Biochemist: The target is a DUF3768 domain-containing protein from Caulobacter, and the binder is a nanobody, each numbered sequentially along its chain.

Target sequence: MTTIDASPVRELNDRFRMEVDHTLGRWVITSALNAKGPLFVQRACRAVQTFTAFGPENDPFGEHDCATLTLDNEAIIWKIDTYLDAEMKYAADHPEDPKRSYRVMTVMLSSDY

Starting nanobody, our first baseline: QVQLQESGGGLVQAGGSLRLSCAASGSSTYILYDGWYRQAPGKEREQVAGIIINGKLRYADSVKGRFTISRDNDTVYLQMNSLKPEDTAVYYCAAYPLVVLGSGPDTEYWGQGTQVTVSS

Folding the sequences together gives this model.
């Protein structure tokens, strides 16, 4: 539990991850994760949506923008990158403003990292 | 590729009901979000309802309690009850896929739209 008010960036990251708010960006997976098959891919995405095990060790800035989870003894890594726009060339200057930022969620196997 | 086709639109009196259908066809693709959108003349397209891959449902405030989104296999439905003239619009279904890195640019899929007209 945090005693600090949620940051605007964390709120957008949580909405993008938990609600799959497509107005904020898009989700992608790696070829290796895709190769695990459709049931595993669906379960991985659902696990990312329901992940809550944030703490100082893995989320020191409280932005809820990346973590690792385990599914069927596989380590799954997910990460949200925030860009200026959909061209994904530059980092967002205003990641807290959904009209001035574009998010990409990447879900991958640890072997992809 | 996924192809989407809407059906079930038409003319209805205020207070009536319509059920829209969105049939999906094409190759297997993981869908993260299925949604219904609408656009009235001169207005921006707005989200009406959606289903997230985990089963969670979302509704615009303006239709909450009157519209119900559901999915049965490859078909997404929008049950519209207690229709008002303000609901008059072209309704579109959309599907937001899970994109595989390196497969090239891929975007959401949209249907062609179906007209709903609510007369008072």

Structures and binding changes alike are computed here, and no measurement has confirmed them. The first candidate carries Ile52→Thr/Leu98→Gly/Asp106→Ser. In the baseline, Ile52 in CDR2 touches the target's Glu19 and Val20. In CDR3, Leu98 sits against the target's Trp27, Val28, Ile29 and Cys45, while Asp106 only grazes its Arg26. What happens?

Structural biologist: This candidate is expected to be a much weaker binder, so the baseline stands. The model gives no reliable placement from which to read new contacts. Glycine has no side chain to replace leucine's greasy contacts, which may matter, but the three substitutions can't be separated.

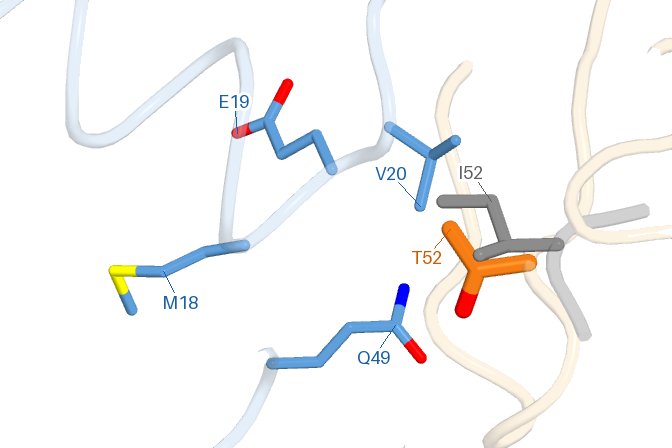
Ile52→Thr with the target's Met18, Glu19, Val20 and Gln49; the old side chain is gray, the new one orange and the target's residues blue. In every panel, a dashed line is a polar contact in that particular model; the text counts only contacts that most of the models share.

Biochemist: Next is a single CDR2 substitution, Asn54→Ser. Asn54 rests against the target's Gln49. How does serine compare?

Structural biologist: It is expected to be a much stronger binder, and it becomes the baseline. Ser54 hydrogen-bonds to the target's Gln49 and also touches its Arg46. A small polar side chain probably suits this polar patch. As the only change, it can take the credit.

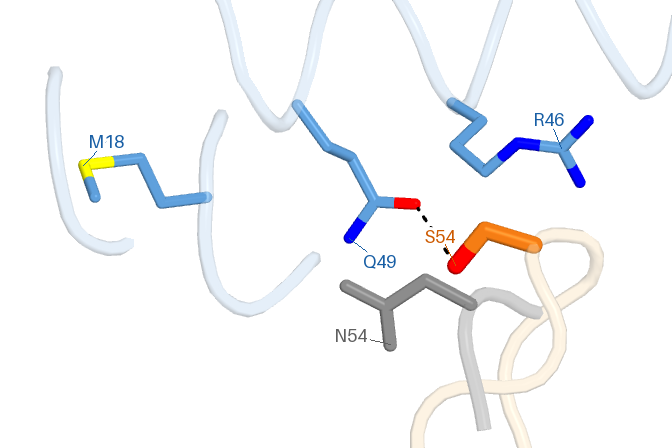
Asn54→Ser with the target's Met18, Arg46 and Gln49.

Biochemist: Now Leu32→Phe/Tyr96→Gly. Leu32, in CDR1, contacts the target's Val20 and Trp27; Tyr96, in CDR3, lies against its His22.

Structural biologist: Predicted binding drops sharply: a much weaker binder is expected, and the baseline is kept. Again the modelled pose is too uncertain to show what either new residue touches. Losing the aromatic ring at 96 is a plausible cost, though the larger ring at 32 could also contribute.

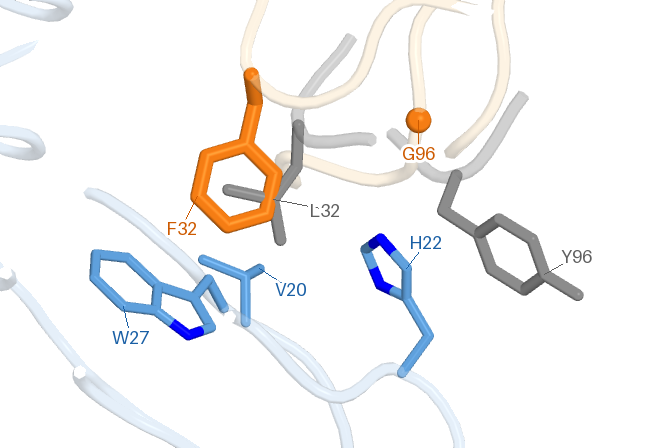
Leu32→Phe and Tyr96→Gly with the target's Val20, His22 and Trp27.

Biochemist: What about two tyrosines in CDR3, Leu98→Tyr/Val100→Tyr? Leu98 contacts the target's Trp27, Val28 and Ile29, and Val100 its Ile29 and Asn34.

Structural biologist: The pair is expected to be a much weaker binder, leaving the baseline unchanged. No trustworthy pose emerges, so the new contacts are unknown. Two bulkier, more polar side chains may not fit where leucine and valine did, but the model can't say which one hurts.

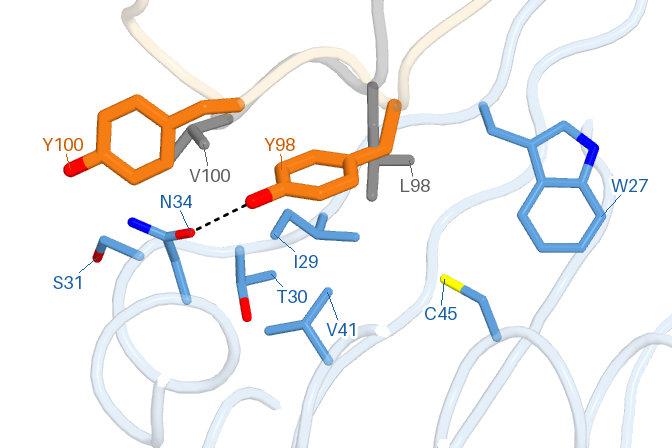
Leu98→Tyr and Val100→Tyr with the target's Trp27, Ile29, Thr30, Ser31, Asn34, Val41 and Cys45.

Biochemist: Still in CDR3, take Tyr96→Met/Leu101→Tyr. Tyr96 contacts the target's His22. Leu101 touches its Val28 and Thr30, and pairs backbone to backbone with its Ile29.

Structural biologist: A much weaker binder is expected, so this candidate isn't carried forward. Met96 loses His22 and merely grazes the target's Arg26. Tyr101 keeps Val28 and the backbone pairing but not Thr30, and neighbouring Val99 loses its backbone hydrogen bond with the target's Trp27. The missing aromatic ring at 96 may be part of the cost; the two substitutions remain entangled.

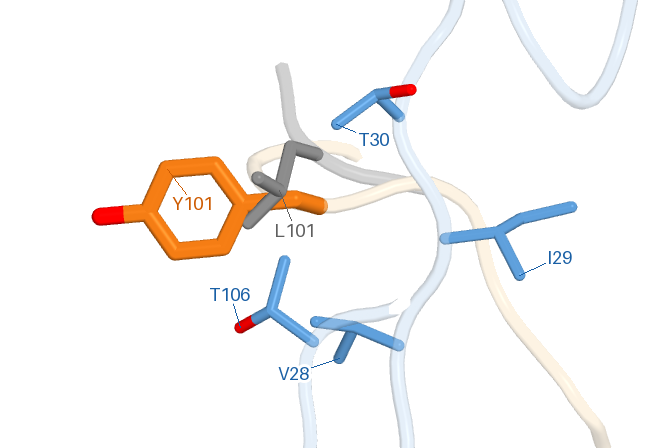
Leu101→Tyr with the target's Val28, Ile29, Thr30 and Thr106.

Biochemist: Back to CDR2, with Ile52→Tyr/Ser54→Glu/Lys56→Tyr. Ile52 touches the target's Glu19 and Val20, Ser54 contacts Arg46 and hydrogen-bonds to Gln49, and Lys56 forms a salt bridge with Glu19.

Structural biologist: Despite some appealing new contacts, this is expected to be a much weaker binder, and the baseline holds. Tyr52 keeps its neighbours and hydrogen-bonds to the backbone of the target's Glu19. Glu54 gains a salt bridge with Arg46 and keeps the Gln49 hydrogen bond. Tyr56, however, has no steady contact. The contacts don't account for so large a drop; added bulk across the loop is one possibility.

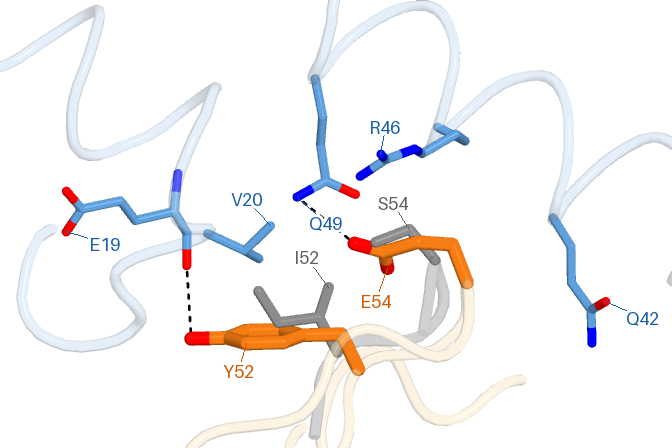
Ile52→Tyr and Ser54→Glu with the target's Glu19, Val20, Gln42, Arg46 and Gln49.

Biochemist: Consider smaller or greasier replacements at related positions: Ile52→Thr/Lys56→Leu/Leu101→Ala. The old residues are those we've just described: Ile52 on the target's Glu19 and Val20, Lys56 paired with Glu19, and Leu101 on Val28 and Thr30 with its backbone bonded to Ile29.

Structural biologist: Together they are expected to make a stronger binder, which becomes the baseline. Thr52 keeps Val20 and gains a hydrogen bond to the target's Gln49. Leu56 gives up the salt bridge and touches Gln49 instead. Ala101 retains Val28 and the backbone pairing. Threonine's hydroxyl probably helps beside polar Gln49, but no single substitution earns the credit.

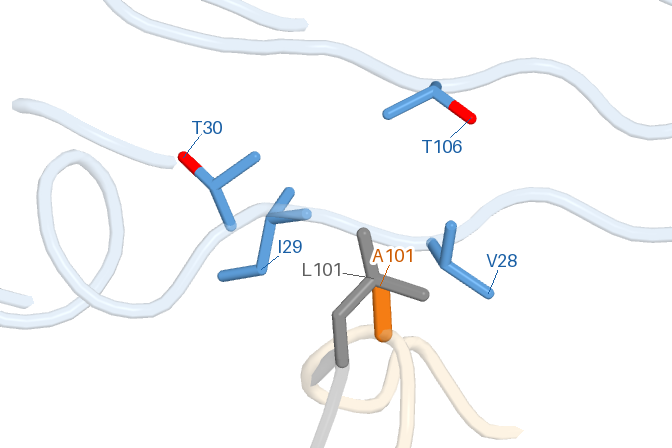
Leu101→Ala with the target's Val28, Ile29, Thr30 and Thr106.

Biochemist: Then Ser28→Ile/Tyr96→Phe/Leu98→Val. Ser28, in CDR1, has no steady target contact; Tyr96 lies on the target's His22; Leu98 touches its Trp27, Val28 and Ile29.

Structural biologist: The trio is expected to be a stronger binder and is carried forward. Phe96 stays on His22, Val98 keeps all three of its contacts, and Ile28 still touches nothing steadily. Position 96 seems to need its aromatic ring more than tyrosine's hydroxyl. The source of the gain itself isn't isolated.

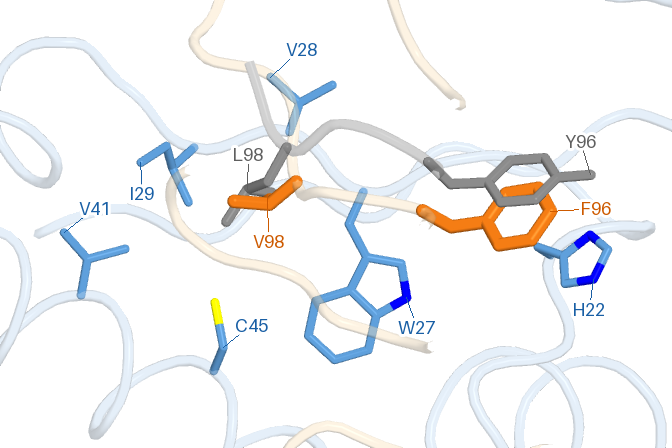
Leu98→Val and Tyr96→Phe with the target's His22, Trp27, Val28, Ile29, Val41 and Cys45.

Biochemist: Now Ser54→Tyr/Arg58→Asp/Thr107→Trp. Ser54 hydrogen-bonds to the target's Gln49 through both backbone and side chain. Arg58, also in CDR2, has a salt bridge with Glu19, and Thr107 in CDR3 touches Arg26.

Structural biologist: This one is expected to be a much weaker binder; the baseline remains. Tyr54 touches the target's Arg46 and Gln49 but loses both hydrogen bonds. Asp58 has no steady contact, while Trp107 reaches Arg26 and Val28. Replacing a positive charge with a negative one opposite Glu19 is a likely penalty, though not provably the main one.

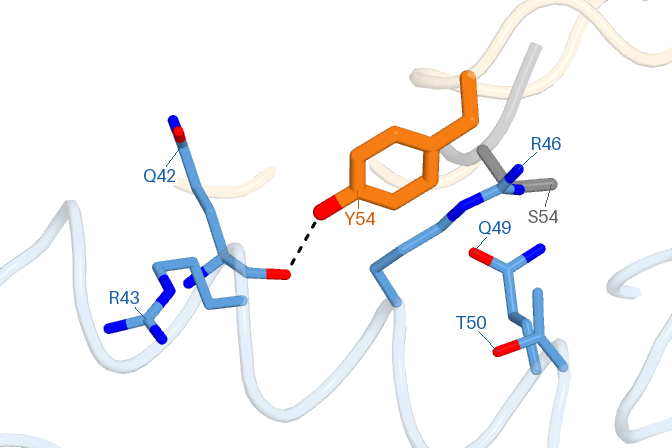
Ser54→Tyr with the target's Gln42, Arg43, Arg46, Gln49 and Thr50.

Biochemist: How about Tyr30→Phe/Leu56→Phe/Val100→Tyr? Tyr30, in CDR1, touches the target's Ile29, Pro38 and Val41 and hydrogen-bonds to Asn34. Leu56 contacts Glu19, and Val100 contacts Ile29 and Asn34.

Structural biologist: A much weaker binder is expected, so all three are dropped. Phe30 keeps Pro38 and Val41 but loses Ile29 and the hydrogen bond. Phe56 still touches Glu19, and Tyr100 holds its contacts while gaining a hydrogen bond to Asn34. Losing the hydroxyl at 30 may hurt, but the extra bulk at 56 and 100 can't be ruled out.

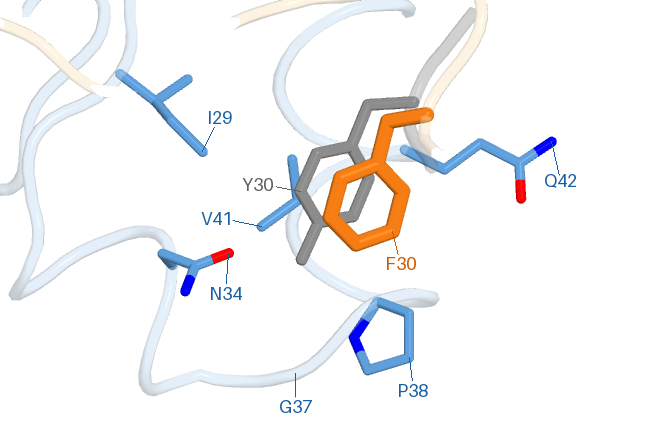
Tyr30→Phe with the target's Ile29, Asn34, Gly37, Pro38, Val41 and Gln42.

Biochemist: Ser54→Asn/Phe96→Tyr/Thr107→Tyr restores two starting residues. Ser54 makes its two hydrogen bonds to the target's Gln49, Phe96 lies on His22, and Thr107 touches Arg26.

Structural biologist: It is expected to be a weaker binder, and the baseline stays put. Asn54 keeps both hydrogen bonds and adds one to the backbone of the target's Arg46; Tyr96 and Tyr107 keep their predecessors' contacts. The local contacts therefore don't explain the loss.

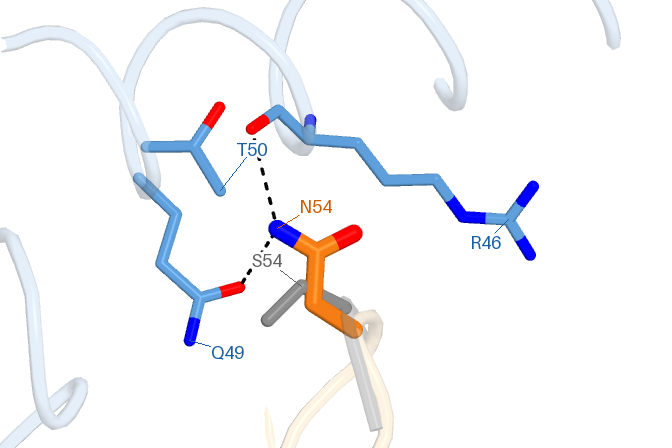
Ser54→Asn with the target's Arg46, Gln49 and Thr50.

Biochemist: Thr29→Ser/Pro105→Asp changes one residue in CDR1 and one in CDR3, neither in steady contact with the target. Does it matter?

Structural biologist: Yes: it is expected to be a stronger binder and becomes the baseline. Neither new residue touches the target steadily. Elsewhere, the binder's Thr107 gains a hydrogen bond and Glu108 a salt bridge, both to the target's Arg26. Any benefit is probably indirect, and the two substitutions can't be told apart.

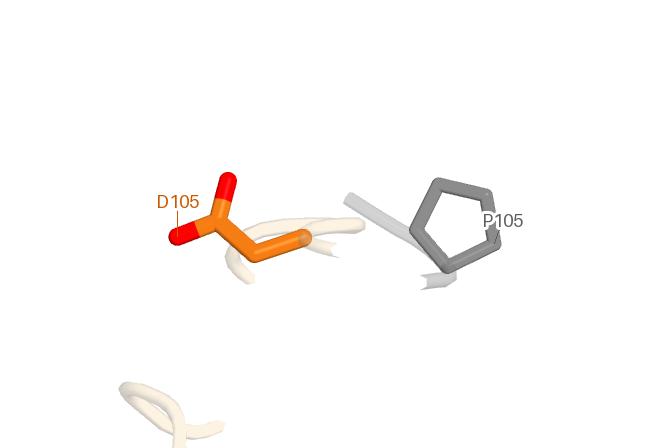
Pro105→Asp, with the old binder laid onto the new pose and no target residue close enough to be drawn.

Biochemist: Next, Gly104→Ser/Glu108→Leu, both in CDR3. Gly104 has no steady contact; Glu108 holds that salt bridge with the target's Arg26.

Structural biologist: Binding is expected to be about the same, so the baseline is retained. Ser104 makes no steady contact. Leu108 swaps the salt bridge for contact with the target's His22, and Phe96 gains Val20 and Trp27. Greasy contact may offset the lost charge pairing.

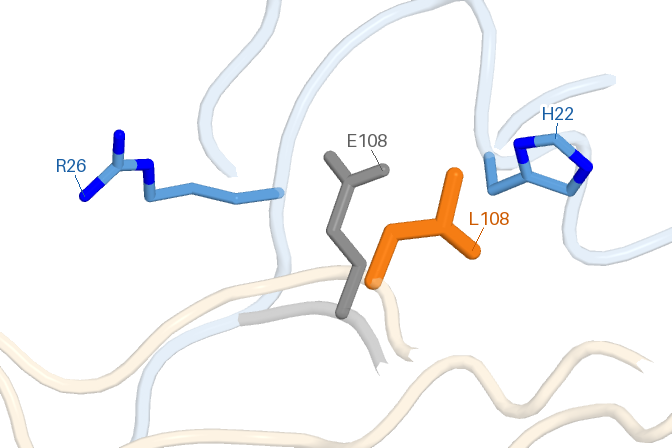
Glu108→Leu, made alongside Gly104→Ser, with the target's His22 and Arg26.

Biochemist: And Glu108→Leu alone, starting from the same salt bridge?

Structural biologist: Once more, it is expected to bind about equally well, and the baseline doesn't change. Leu108 again finds His22 and Phe96 again gains Val20 and Trp27, while the Arg26 salt bridge goes. This isolates the substitution: charge and grease appear interchangeable here.

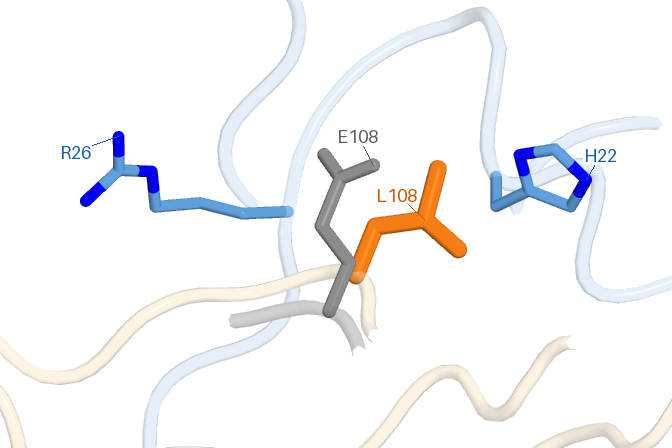
Glu108→Leu as a single substitution, with the target's His22 and Arg26.

Biochemist: Pro97→Met is another single CDR3 substitution. Pro97 only grazes the target's Trp27.

Structural biologist: The methionine version is expected to be a stronger binder, and it replaces the baseline. Met97 itself still only grazes Trp27. Elsewhere, the binder's Ser29 gains the target's Pro38, Thr52 gains Glu19 and Ile53 gains Cys45, while Thr107 and Glu108 lose their polar links to Arg26. The gain belongs to this substitution, but its direct contacts don't explain it.

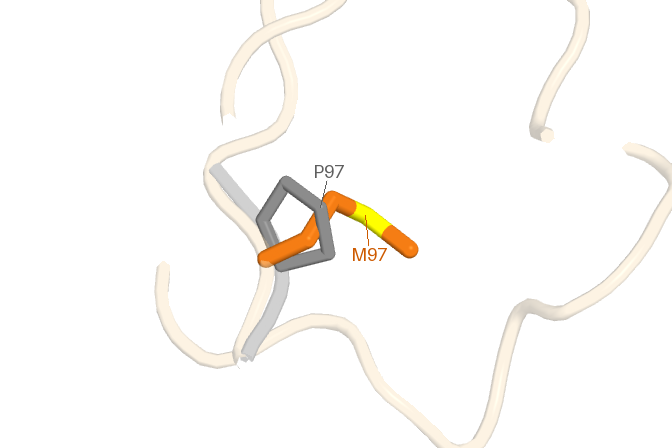
Pro97→Met, with no target residue close enough to be drawn.

Biochemist: What does Leu56→Ile do in CDR2, where Leu56 touches the target's Glu19?

Structural biologist: It is expected to be neither stronger nor weaker to any clear degree, so leucine stays. Ile56 only brushes the target's Met18 and Gln49. The two side chains are similar in size and greasiness, which fits the flat result.

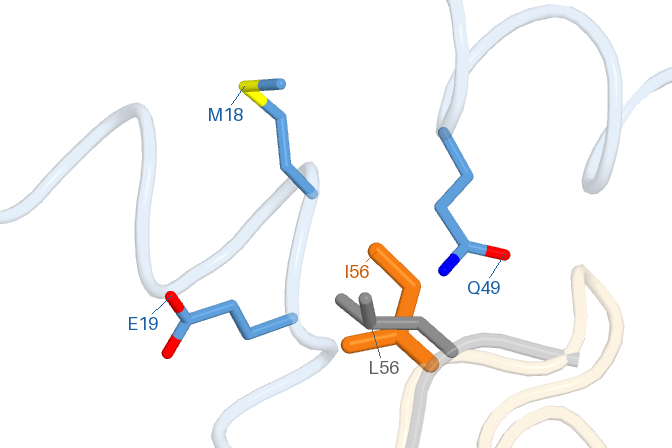
Leu56→Ile with the target's Met18, Glu19 and Gln49.

Biochemist: So which design finishes best?

Structural biologist: The baseline with Pro97→Met, which is expected to be a much stronger binder than the starting nanobody.

Best design: QVQLQESGGGLVQAGGSLRLSCAASGSISYILYDGWYRQAPGKEREQVAGITISGLLRYADSVKGRFTISRDNDTVYLQMNSLKPEDTAVYYCAAFMVVVAGSGDDTEYWGQGTQVTVSS

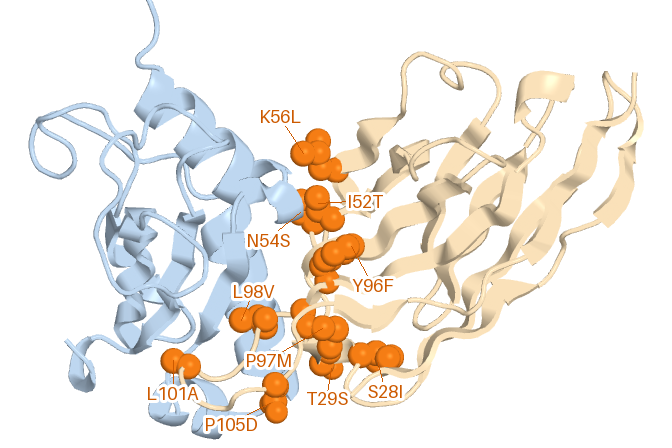
The whole final complex, with the target pale blue, the binder pale orange and the side chains that differ from the start shown as orange spheres.

Biochemist: What does this target want from a binder?

Structural biologist: The predictions favor a greasy CDR3 core. Position 98 does well with leucine or valine against Trp27, Val28 and Ile29; glycine and tyrosine appear only in failed combinations. Position 96 favors an aromatic ring on His22, and 99 and 101 add backbone pairing with the target's strand. Alanine suffices at 101.

In CDR1, keep Leu32 in the greasy patch and Tyr30, whose hydroxyl can reach Asn34. In CDR2, small polar residues look best facing Gln49: serine at 54, the clearest single lesson, and threonine at 52, though that came with other changes. Keep Arg58 opposite Glu19. Position 56 accepts leucine or isoleucine, and 108 accepts glutamate or leucine.

Be wary of bulk at 54 and 100, and of negative charge at 58; those warnings come from combined substitutions, so they remain tentative. Finally, don't judge by contacts alone: some candidates gain attractive ones and are still expected to bind worse.